Reading a nanobody interface on an anti-sigma factor antagonist

A helical leucine, flanked by a glutamate and a nearby arginine, marks the site studied here on an anti-sigma factor antagonist from Chloroflexota. The binder is a nanobody. All structures and binding outcomes below are computed estimates that have not been tested by experiment.

Target sequence: MALTTRTVGNVTVLELTGRFDAHMAPALLEWYGKLRTAQVVVNLAGVNFIDSSALAALTGGMKRCRQQKGDLKLCALQQPVQVIFELTRMNRAFEIFPSETEAIASFTH

Starting nanobody: QVQLVESGGGLVQAGGSLRLSCAASGFLSSMAVMYWYRQAPGKEREWVAAILVSLGNTEYADSVKGRFTISRDNAKNTVYLQMNSLKPEDTAVYYCYVNDSGGYWGQGTQVTVSA

Folding the sequences together gives this model.
């Protein structure tokens, strides 16, 4: 499981690949501790599995960003992951975009 | 680690009903989601319905909403797809899929809806 960080203007993009479960959640929480910005896009294009620990970690990051007058937005969910968000109603908590480009653009106007 | 066996497919007239079953062998976690997909000849596989096995929450594709019902029997480790008001465009191979400790597909069961 890998985390890749990119910057596009004032937006920090976190790209995740593989299984997003309890084993990866501590790494994501550590990543939040190093975060310098409050405008975050998490690109889930490479994520084929997500569990309750992962959902909690994403929710924590979103709360952190919103407390700093930003947001944590999601993009490019694979269909099985999108269904998990719908089943758990987490699609109501996050702004979710079909692509990274759209998610980044949502911050700039 | 998980094996899935679909059954219940067949030939049915438009307006009829079928009930598909997907029996899972092996252990499923509390966050297991079981899905039904279908693939018509010459088309890409498409999602139909899903259930969060532990809680019973369900979701459906718009094309089947109101006609299909996904349900579970956790004692038998089995998920069902009740298909009502069937149309010729529902003709496809129906696949069961589980996303738990990896992605596991069944072999599929054919559903044919004649006019």
């Amino acid at each position: 499981m890998a985390l890749t960080t990119r910057t596009v203007g004032n937006v920090t993009v976190l790209e995740l690949t593989g299984r997003f479960d309890a084993h990866m959640a501590p790494a994501l929480l550590e990543w939040y501790g190093k975060l310098r910005t409050a405008q975050v896009v998490v690109n889930l294009a490479g994520v084929n599995f997500i569990d309750s620990s992962a959902l909690a970690a994403l929710t924590g990051g979103m709360k952190r960003c919103r407390q700093q007058k930003g947001d944590l937005k999601l993009c490019a969910l694979q269909q099985p992951v999108q269904v998990i968000f719908e089943l758990t109603r987490m699609n109501r908590a996050f702004e979710i975009f079909p692509s990274e480009t759209e998610a980044i653009a949502s911050f700039t106007h | 680690q998980v094996q899935l066996v679909e059954s219940g497919g067949g030939l049915v007239q438009a307006g009829g009903s079928l009930r598909l079953s997907c029996a899972a062998s092996g252990f499923l976690s509390s966050m297991a989601v079981m899905y039904w997909y279908r693939q018509a000849p010459g088309k890409e596989r498409e999602w139909v319905a899903a259930i969060l096995v532990s809680l019973g929450n369900t979701e459906y594709a718009d094309s089947v909403k109101g006609r299909f019902t996904i349900s579970r029997d956790n004692a038998k480790n089995t998920v069902y797809l009740q298909m009502n008001s069937l149309k010729p465009e529902d003709t496809a191979v129906y696949y069961c899929y589980v996303n738990d400790s990896g992605g596991y597909w069944g072999q599929g069961t054919q559903v044919t809806v004649s006019a």

Numbering runs sequentially along each chain, without an antibody scheme. Target residues are labelled as such, and all others belong to the nanobody. Each round mutates the template, the best design so far, and is compared with it.

Round 1. Ala50 in CDR2 grazes target Val83 and Leu87, while Asp100 in CDR3 grazes target Arg19 and Phe49. What happens when both grow, through A50K and D100F?

Result: The variant ranks worse, and the model cannot place it reliably. A long, charged lysine may fit poorly beside hydrophobic residues, though the phenylalanine could also be responsible. The starting design remains the template.

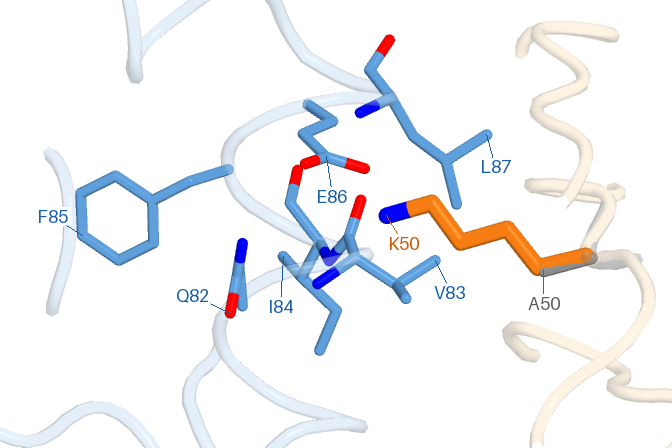
A50K superimposed on the template pose near target Val83 and Leu87, with the old side chain gray, the new one orange and target residues blue. Each close-up shows one of several predicted models, with close polar atoms joined by dashes; only those that persist from model to model count as bonds in the text.

Round 2. Tyr35 in CDR1 packs against target Pro80 and Val83 and hydrogen-bonds to the proline's backbone. Leu52 in CDR2 rests on target Leu87. How do the polar replacements Y35D and L52N fare?

Result: Predicted binding is weaker, with no dependable pose. Both mutations remove nonpolar surface facing a hydrophobic helix, which probably costs packing.

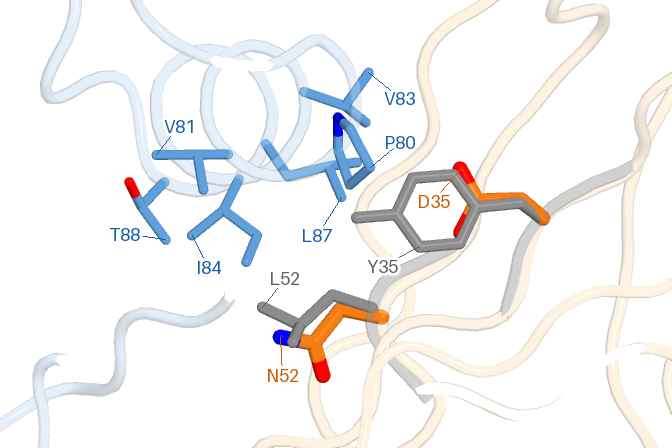
Y35D and L52N superimposed on the template pose, near target Pro80, Val83 and Leu87.

Round 3. Asn57 in CDR2 hydrogen-bonds to the backbone of target Leu87, and Asn99 in CDR3 lies against target Phe49. What follows from N57D and N99T?

Result: The pair underperforms in silico and its placement is uncertain. Aspartate lacks asparagine's hydrogen-bond donor and adds negative charge near target Glu86. That is one plausible cause, and threonine's branched shape is another.

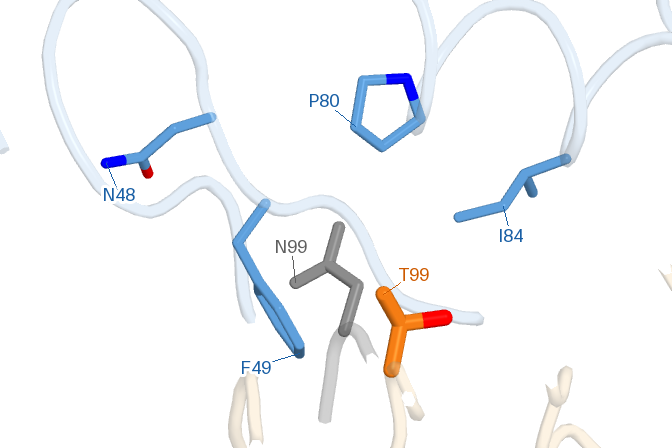
N99T with target Asn48, Phe49, Pro80 and Ile84.

Round 4. Y35E puts an acid in place of the ring on target Pro80 and Val83, and L52V shortens the side chain on target Leu87. Where does this combination rank?

Result: It ranks worse, without a trustworthy pose. Valine stays hydrophobic but has less reach, and glutamate is probably a poor substitute for an aromatic ring on this surface.

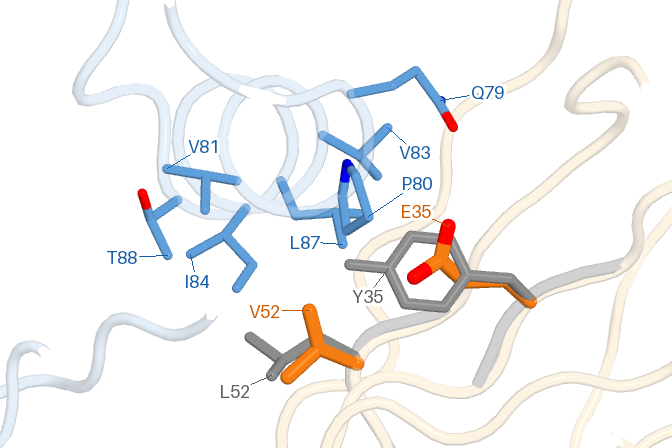
Y35E and L52V superimposed on the template pose, near target Pro80, Val83 and Leu87.

Round 5. L52F enlarges the residue touching target Leu87. Y97F removes a hydroxyl from a CDR3 residue with no stable target contact. What do two phenylalanines bring?

Result: The variant is predicted to bind worse, and no clear pose emerges. A rigid ring may crowd position 52, or the Tyr97 hydroxyl may have a structural role; the contacts leave this open.

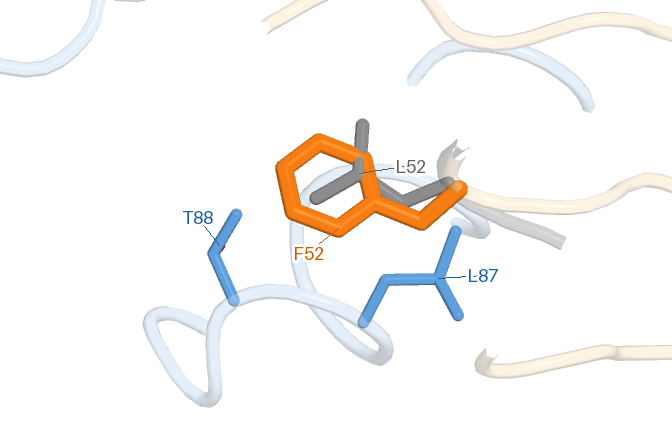
L52F beside target Leu87 and Thr88.

Round 6. Glu59 in CDR2 forms a salt bridge with target Arg89 and packs against target Leu87 and the similarly charged Glu86. Asn57 bonds to the backbone of target Leu87. How does the site respond to the hydrophobic pair N57F and E59L?

Result: The modelled interface deteriorates, and the nanobody has no reliable position. Any relief from charge repulsion seems outweighed by removing the groups that make the salt bridge and hydrogen bond.

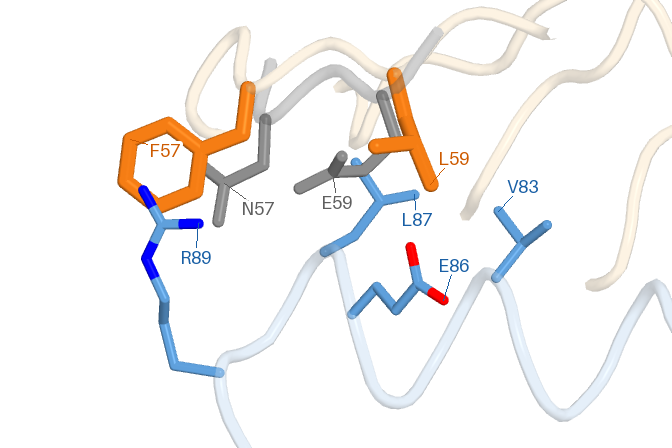
N57F and E59L with target Val83, Glu86, Leu87 and Arg89.

Round 7. Tyr35 and Asn57 bond to the target backbone at Pro80 and Leu87, respectively. What happens when they shrink, through Y35S and N57A?

Result: Predicted binding weakens and the pose is unresolved. Serine keeps a hydroxyl but probably cannot reach as far as tyrosine, and alanine has no side-chain group for hydrogen bonding.

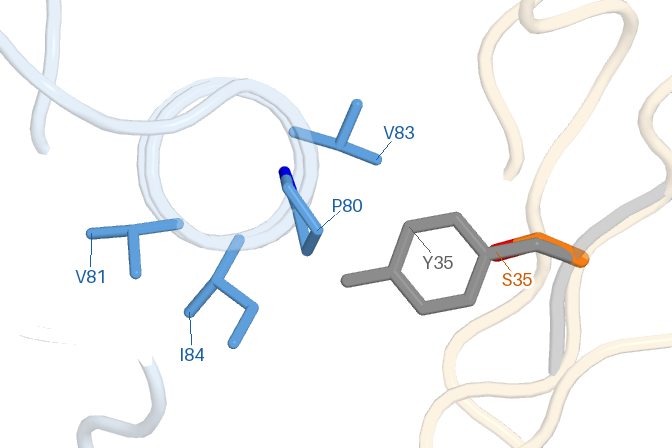
Y35S superimposed on the template pose, near target Pro80 and Val83.

Round 8. Neither Ser54 in CDR2 nor Gly103 in CDR3 touches the target consistently. What is the effect of S54A and G103E?

Result: The variant ranks far better and becomes the template, carrying both mutations forward. Neither new residue makes a stable contact, but Asn99 gains a hydrogen bond to target Arg19. Replacing a flexible glycine may steady CDR3, and the added acid may favor the arginine from a distance. These are inferences, and neither mutation can be credited alone.

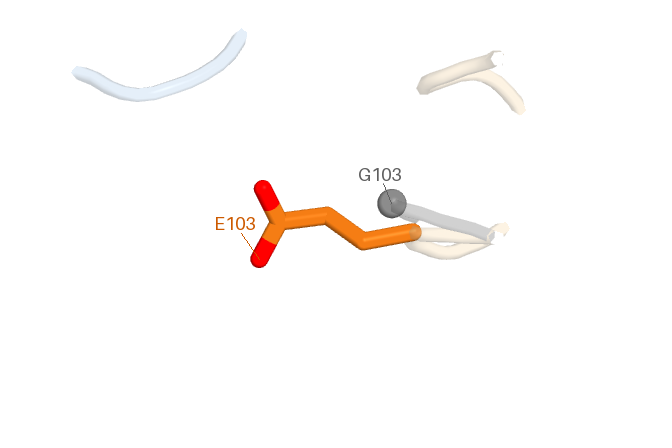
G103E, with no target residue close enough to be drawn.

Round 9. Met31 in CDR1 packs against target Ser52, while Leu55 in CDR2 has no lasting contact. How do M31Q and L55Q compare with the template?

Result: They outperform it in silico, and both join the template. Gln31 hydrogen-bonds to the side chain and backbone of target Ser52, while Gln55 makes no steady contact. An amide plausibly suits this polar spot better than methionine, although Gln55 may contribute indirectly.

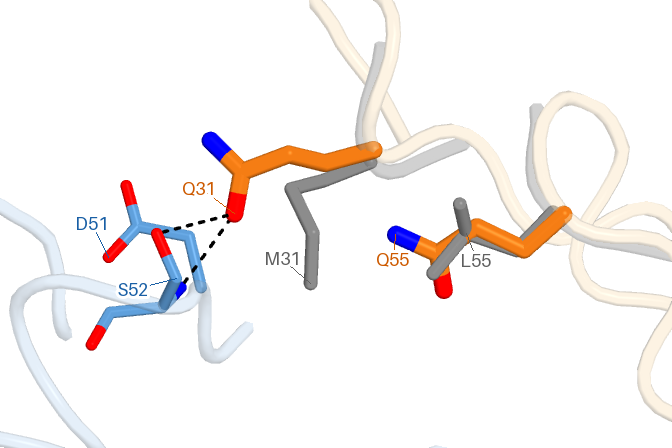
M31Q and L55Q with target Asp51 and Ser52.

Round 10. Val53 in CDR2 makes no regular contact, and Ser101 in CDR3 brushes target Arg19. What comes of trimming them with V53A and S101G?

Result: This design is predicted to bind worse. Ala53 stays clear of the target and Gly101 still brushes it, but the template's hydrogen bond from the Asp100 backbone to target Arg19 disappears. Glycine may loosen the loop, though that need not explain the ranking.

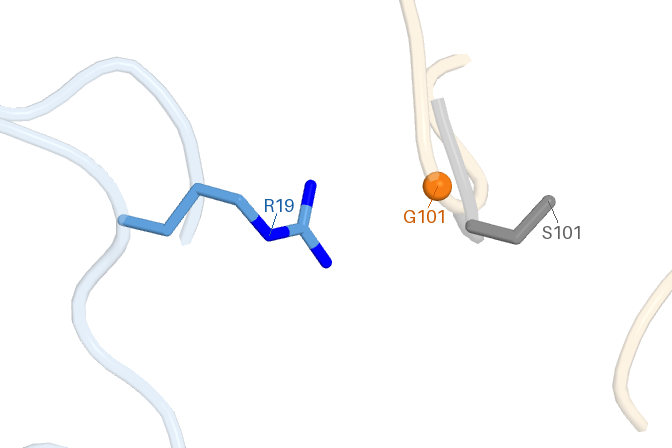
S101G beside target Arg19.

Round 11. Leu52 only skims target Leu87 in the current template, and Ser101 skims target Arg19. What happens when L52M accompanies S101G?

Result: The ranking is about the same, so the template stays. Met52 packs against target Leu87 and Thr88, Gln31 against target Asp51, and Val33 against target Ile84. Gly101 still grazes target Arg19, and the Asp100 backbone bond is again lost. Added packing may offset that loss, or V53A may have caused the decline in round 10.

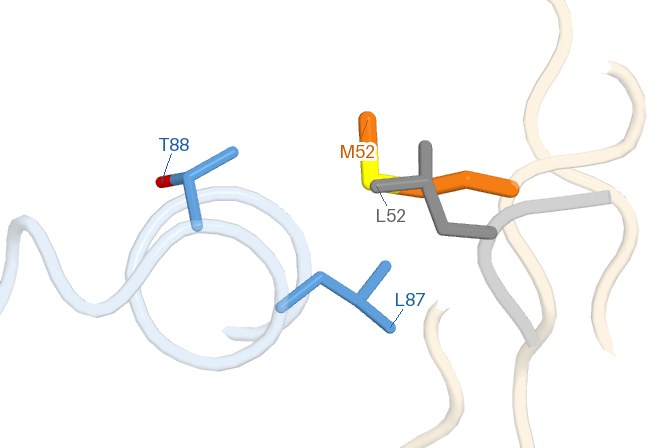
L52M beside target Leu87 and Thr88.

Round 12. Tyr35 packs on target Pro80 and Val83 and bonds to the proline's backbone, while Tyr97 just reaches that proline. How do the nonpolar replacements Y35V and Y97M fare?

Result: Predicted binding is far weaker. Neither new residue holds a contact, and the pose shifts. Gln31 loses its bond to the backbone of target Ser52, and Asn99 and Asp100 lose theirs to target Arg19. New contacts with target Ile50, Ser52 and Ile84 do not compensate. Hydrophobicity alone seems insufficient without tyrosine's reach and hydroxyl.

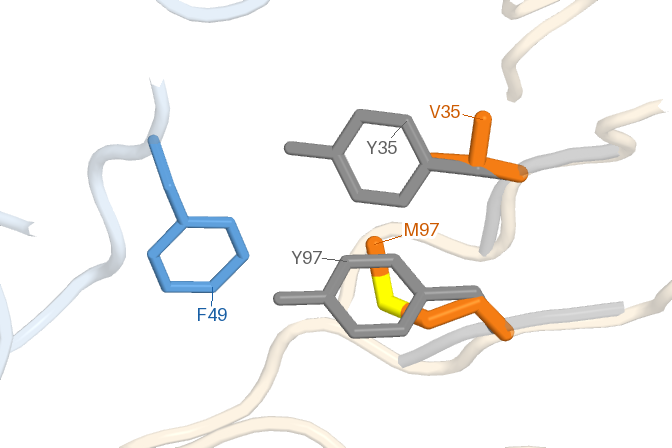
Y35V and Y97M near target Phe49, with the template superimposed on the variant's pose.

Round 13. Gln31 hydrogen-bonds to target Ser52, and the Asp100 backbone to target Arg19. What follows when Q31M restores methionine and D100E lengthens the acid?

Result: The variant ranks worse. Glu100 keeps the backbone bond, whereas Met31 packs against target Asp51 and Ser52 without hydrogen bonding. Together with round 9, this suggests a preference for glutamine at 31, though D100E may share the cost.

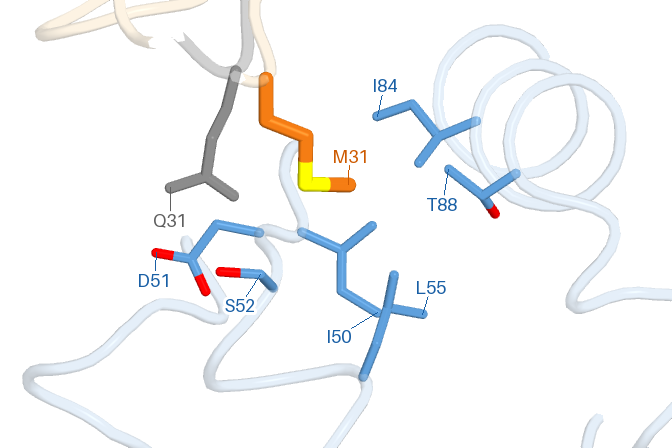
Q31M with target Asp51, Ser52 and their neighbors.

Round 14. The Asp100 backbone bonds to target Arg19, which Ser101 touches lightly. What is the effect of D100S with S101G?

Result: Predicted binding is essentially unchanged, and the template is retained. Both new residues merely graze target Arg19, while Gln31 gains packing on target Asp51 and Val33 on target Ile84. The charge and backbone bond at position 100 appear dispensable in this setting.

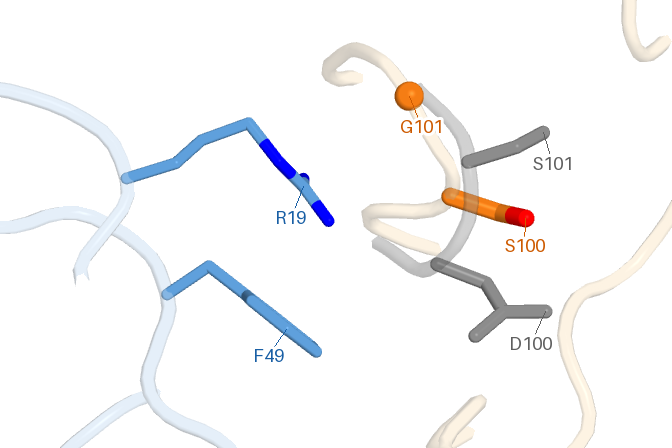
D100S and S101G with target Arg19 and Phe49.

Round 15. Ala50 lies at the edge of contact with target Val83 and Leu87. Glu59 packs on target Glu86 and Leu87 and pairs with target Arg89. Where do A50T and E59S leave the design?

Result: It underperforms by a wide margin in silico, with no credible pose. Serine cannot form the salt bridge, and threonine may crowd the helix. Either explanation would agree with round 6 or round 1, respectively.

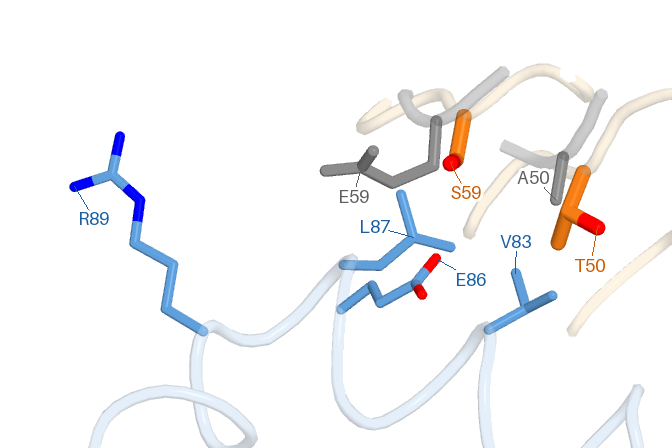
A50T and E59S with target Val83, Glu86, Leu87 and Arg89.

Round 16. In the template, Asn99 packs on target Phe49 and hydrogen-bonds to target Arg19 and the backbone of target Asn48. The Asp100 backbone also bonds to that arginine. How do N99S and D100E perform?

Result: The modelled interface deteriorates. Ser99 only brushes target Asn48 and Phe49, although Glu100 keeps its backbone bond and Leu52 gains packing on target Leu87. Serine is probably too short to replace the amide, but D100E is again a possible contributor.

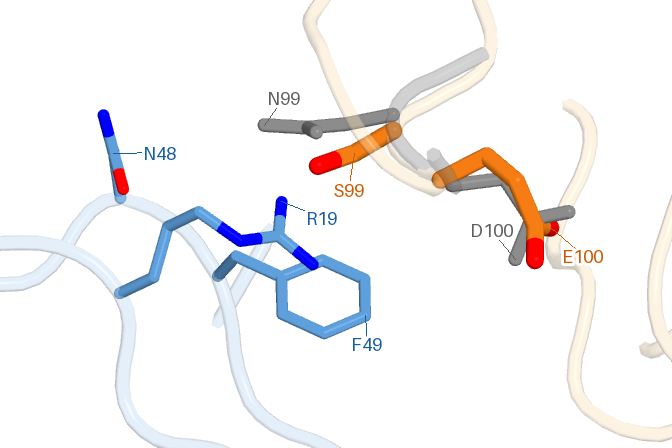
N99S and D100E with target Arg19, Asn48 and Phe49.

Round 17. Tyr35 sits on target Pro80 and Val83, and Gly102 in CDR3 makes glancing contact with target Arg19. What happens when Y35K and G102D introduce charges?

Result: The variant is predicted to bind far worse and cannot be placed with confidence. Lysine has length but lacks a flat ring, and would bring charge to a nonpolar patch. Aspartate might also distort the glycine-containing loop.

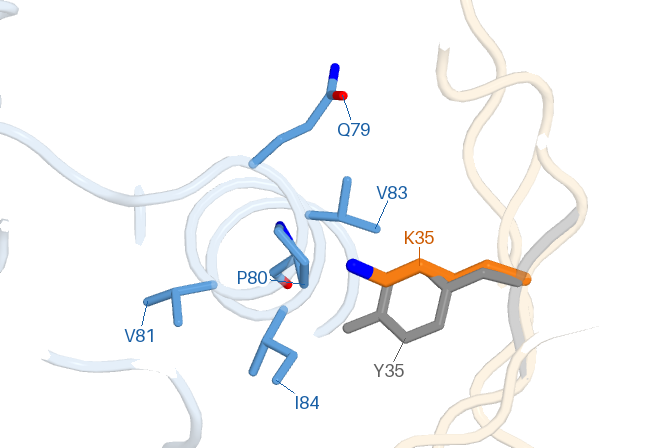
Y35K superimposed on the template pose, near target Pro80 and Val83.

Round 18. N99Q lengthens the amide that engages target Arg19, Asn48 and Phe49, while G102D replaces the glycine grazing that arginine. How does this pair rank?

Result: It ranks far worse. Gln99 still packs on target Phe49 but loses the hydrogen bonds, and Asp102 finds no stable partner. Leu52 gains packing on target Leu87 as Val33 loses it. The longer amide may be misaligned, though G102D, shared with round 17, could account for much of the drop.

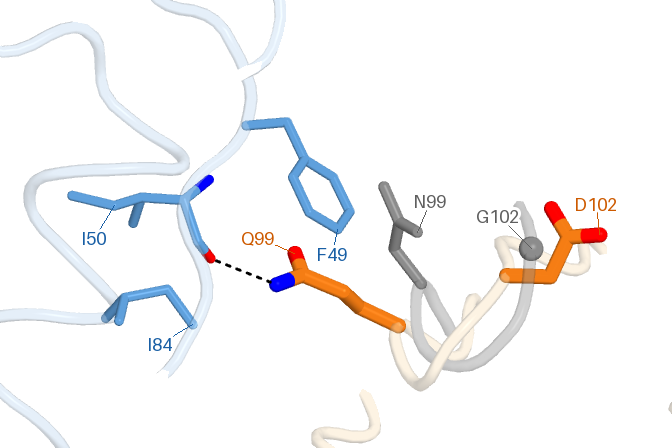
N99Q and G102D near target Phe49, Ile50 and Ile84, with the template superimposed on the variant's pose.

Round 19. Y35S removes the ring on target Pro80 and Val83, while N57Y installs one where asparagine bonds to the backbone of target Leu87. What does this exchange do?

Result: Predicted binding is much weaker, and no reliable pose is found. As in round 7, both side chains that bond to the helix backbone are replaced, and a tyrosine elsewhere apparently cannot make up for them.

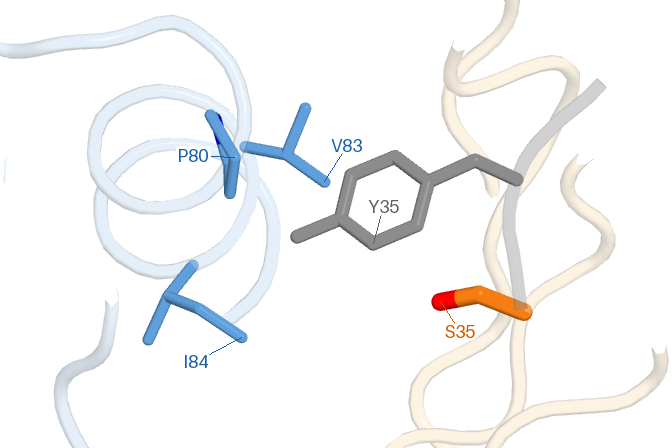
Y35S with target Pro80, Val83 and Ile84.

The best design overall comes from round 9 and carries M31Q, S54A, L55Q and G103E. It ranks far better than the start, and its predicted interface is moderately confident.

Final nanobody: QVQLVESGGGLVQAGGSLRLSCAASGFLSSQAVMYWYRQAPGKEREWVAAILVAQGNTEYADSVKGRFTISRDNAKNTVYLQMNSLKPEDTAVYYCYVNDSGEYWGQGTQVTVSA

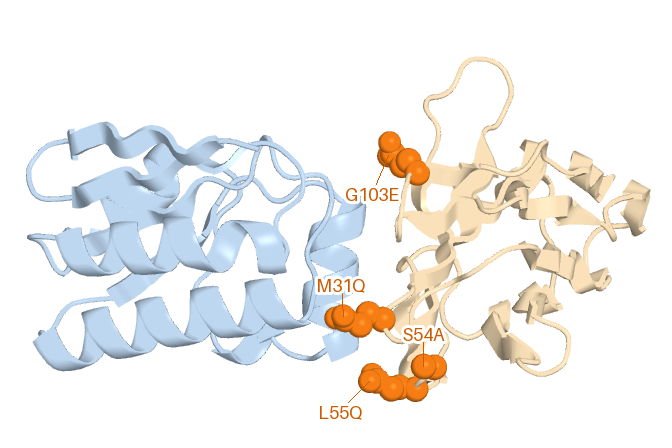
The final complex, with the target pale blue, the nanobody pale orange and side chains that differ from the start shown as orange spheres.

What does this target want from a binder? The predictions favor hydrophobic packing along its helix: Tyr35 on target Pro80 and Val83, framework Trp47 on target Gln79 and Val83, and Val33 on target Leu87. The last two nanobody positions were never varied, but every variant lacking Tyr35 ranks worse, suggesting a need for a ring with a hydroxyl that reaches the backbone.

Around that patch, the predictions favor polar groups of the right length: Gln31 for target Ser52, Asn57 for the backbone of target Leu87, Glu59 for target Arg89, and Asn99 for target Arg19, Asn48 and Phe49. They also favor keeping Ala54, Gln55 and Glu103, despite their lack of steady contacts. Methionine at 52, serine at 100 and glycine at 101 are tolerated in the combinations tried.

The models disfavor small or charged residues at 35, enlarging Ala50, removing the acid at 59, resizing Asn99 and placing aspartate at 102. Because every round changes two residues, each of these preferences is an inference from paired mutations.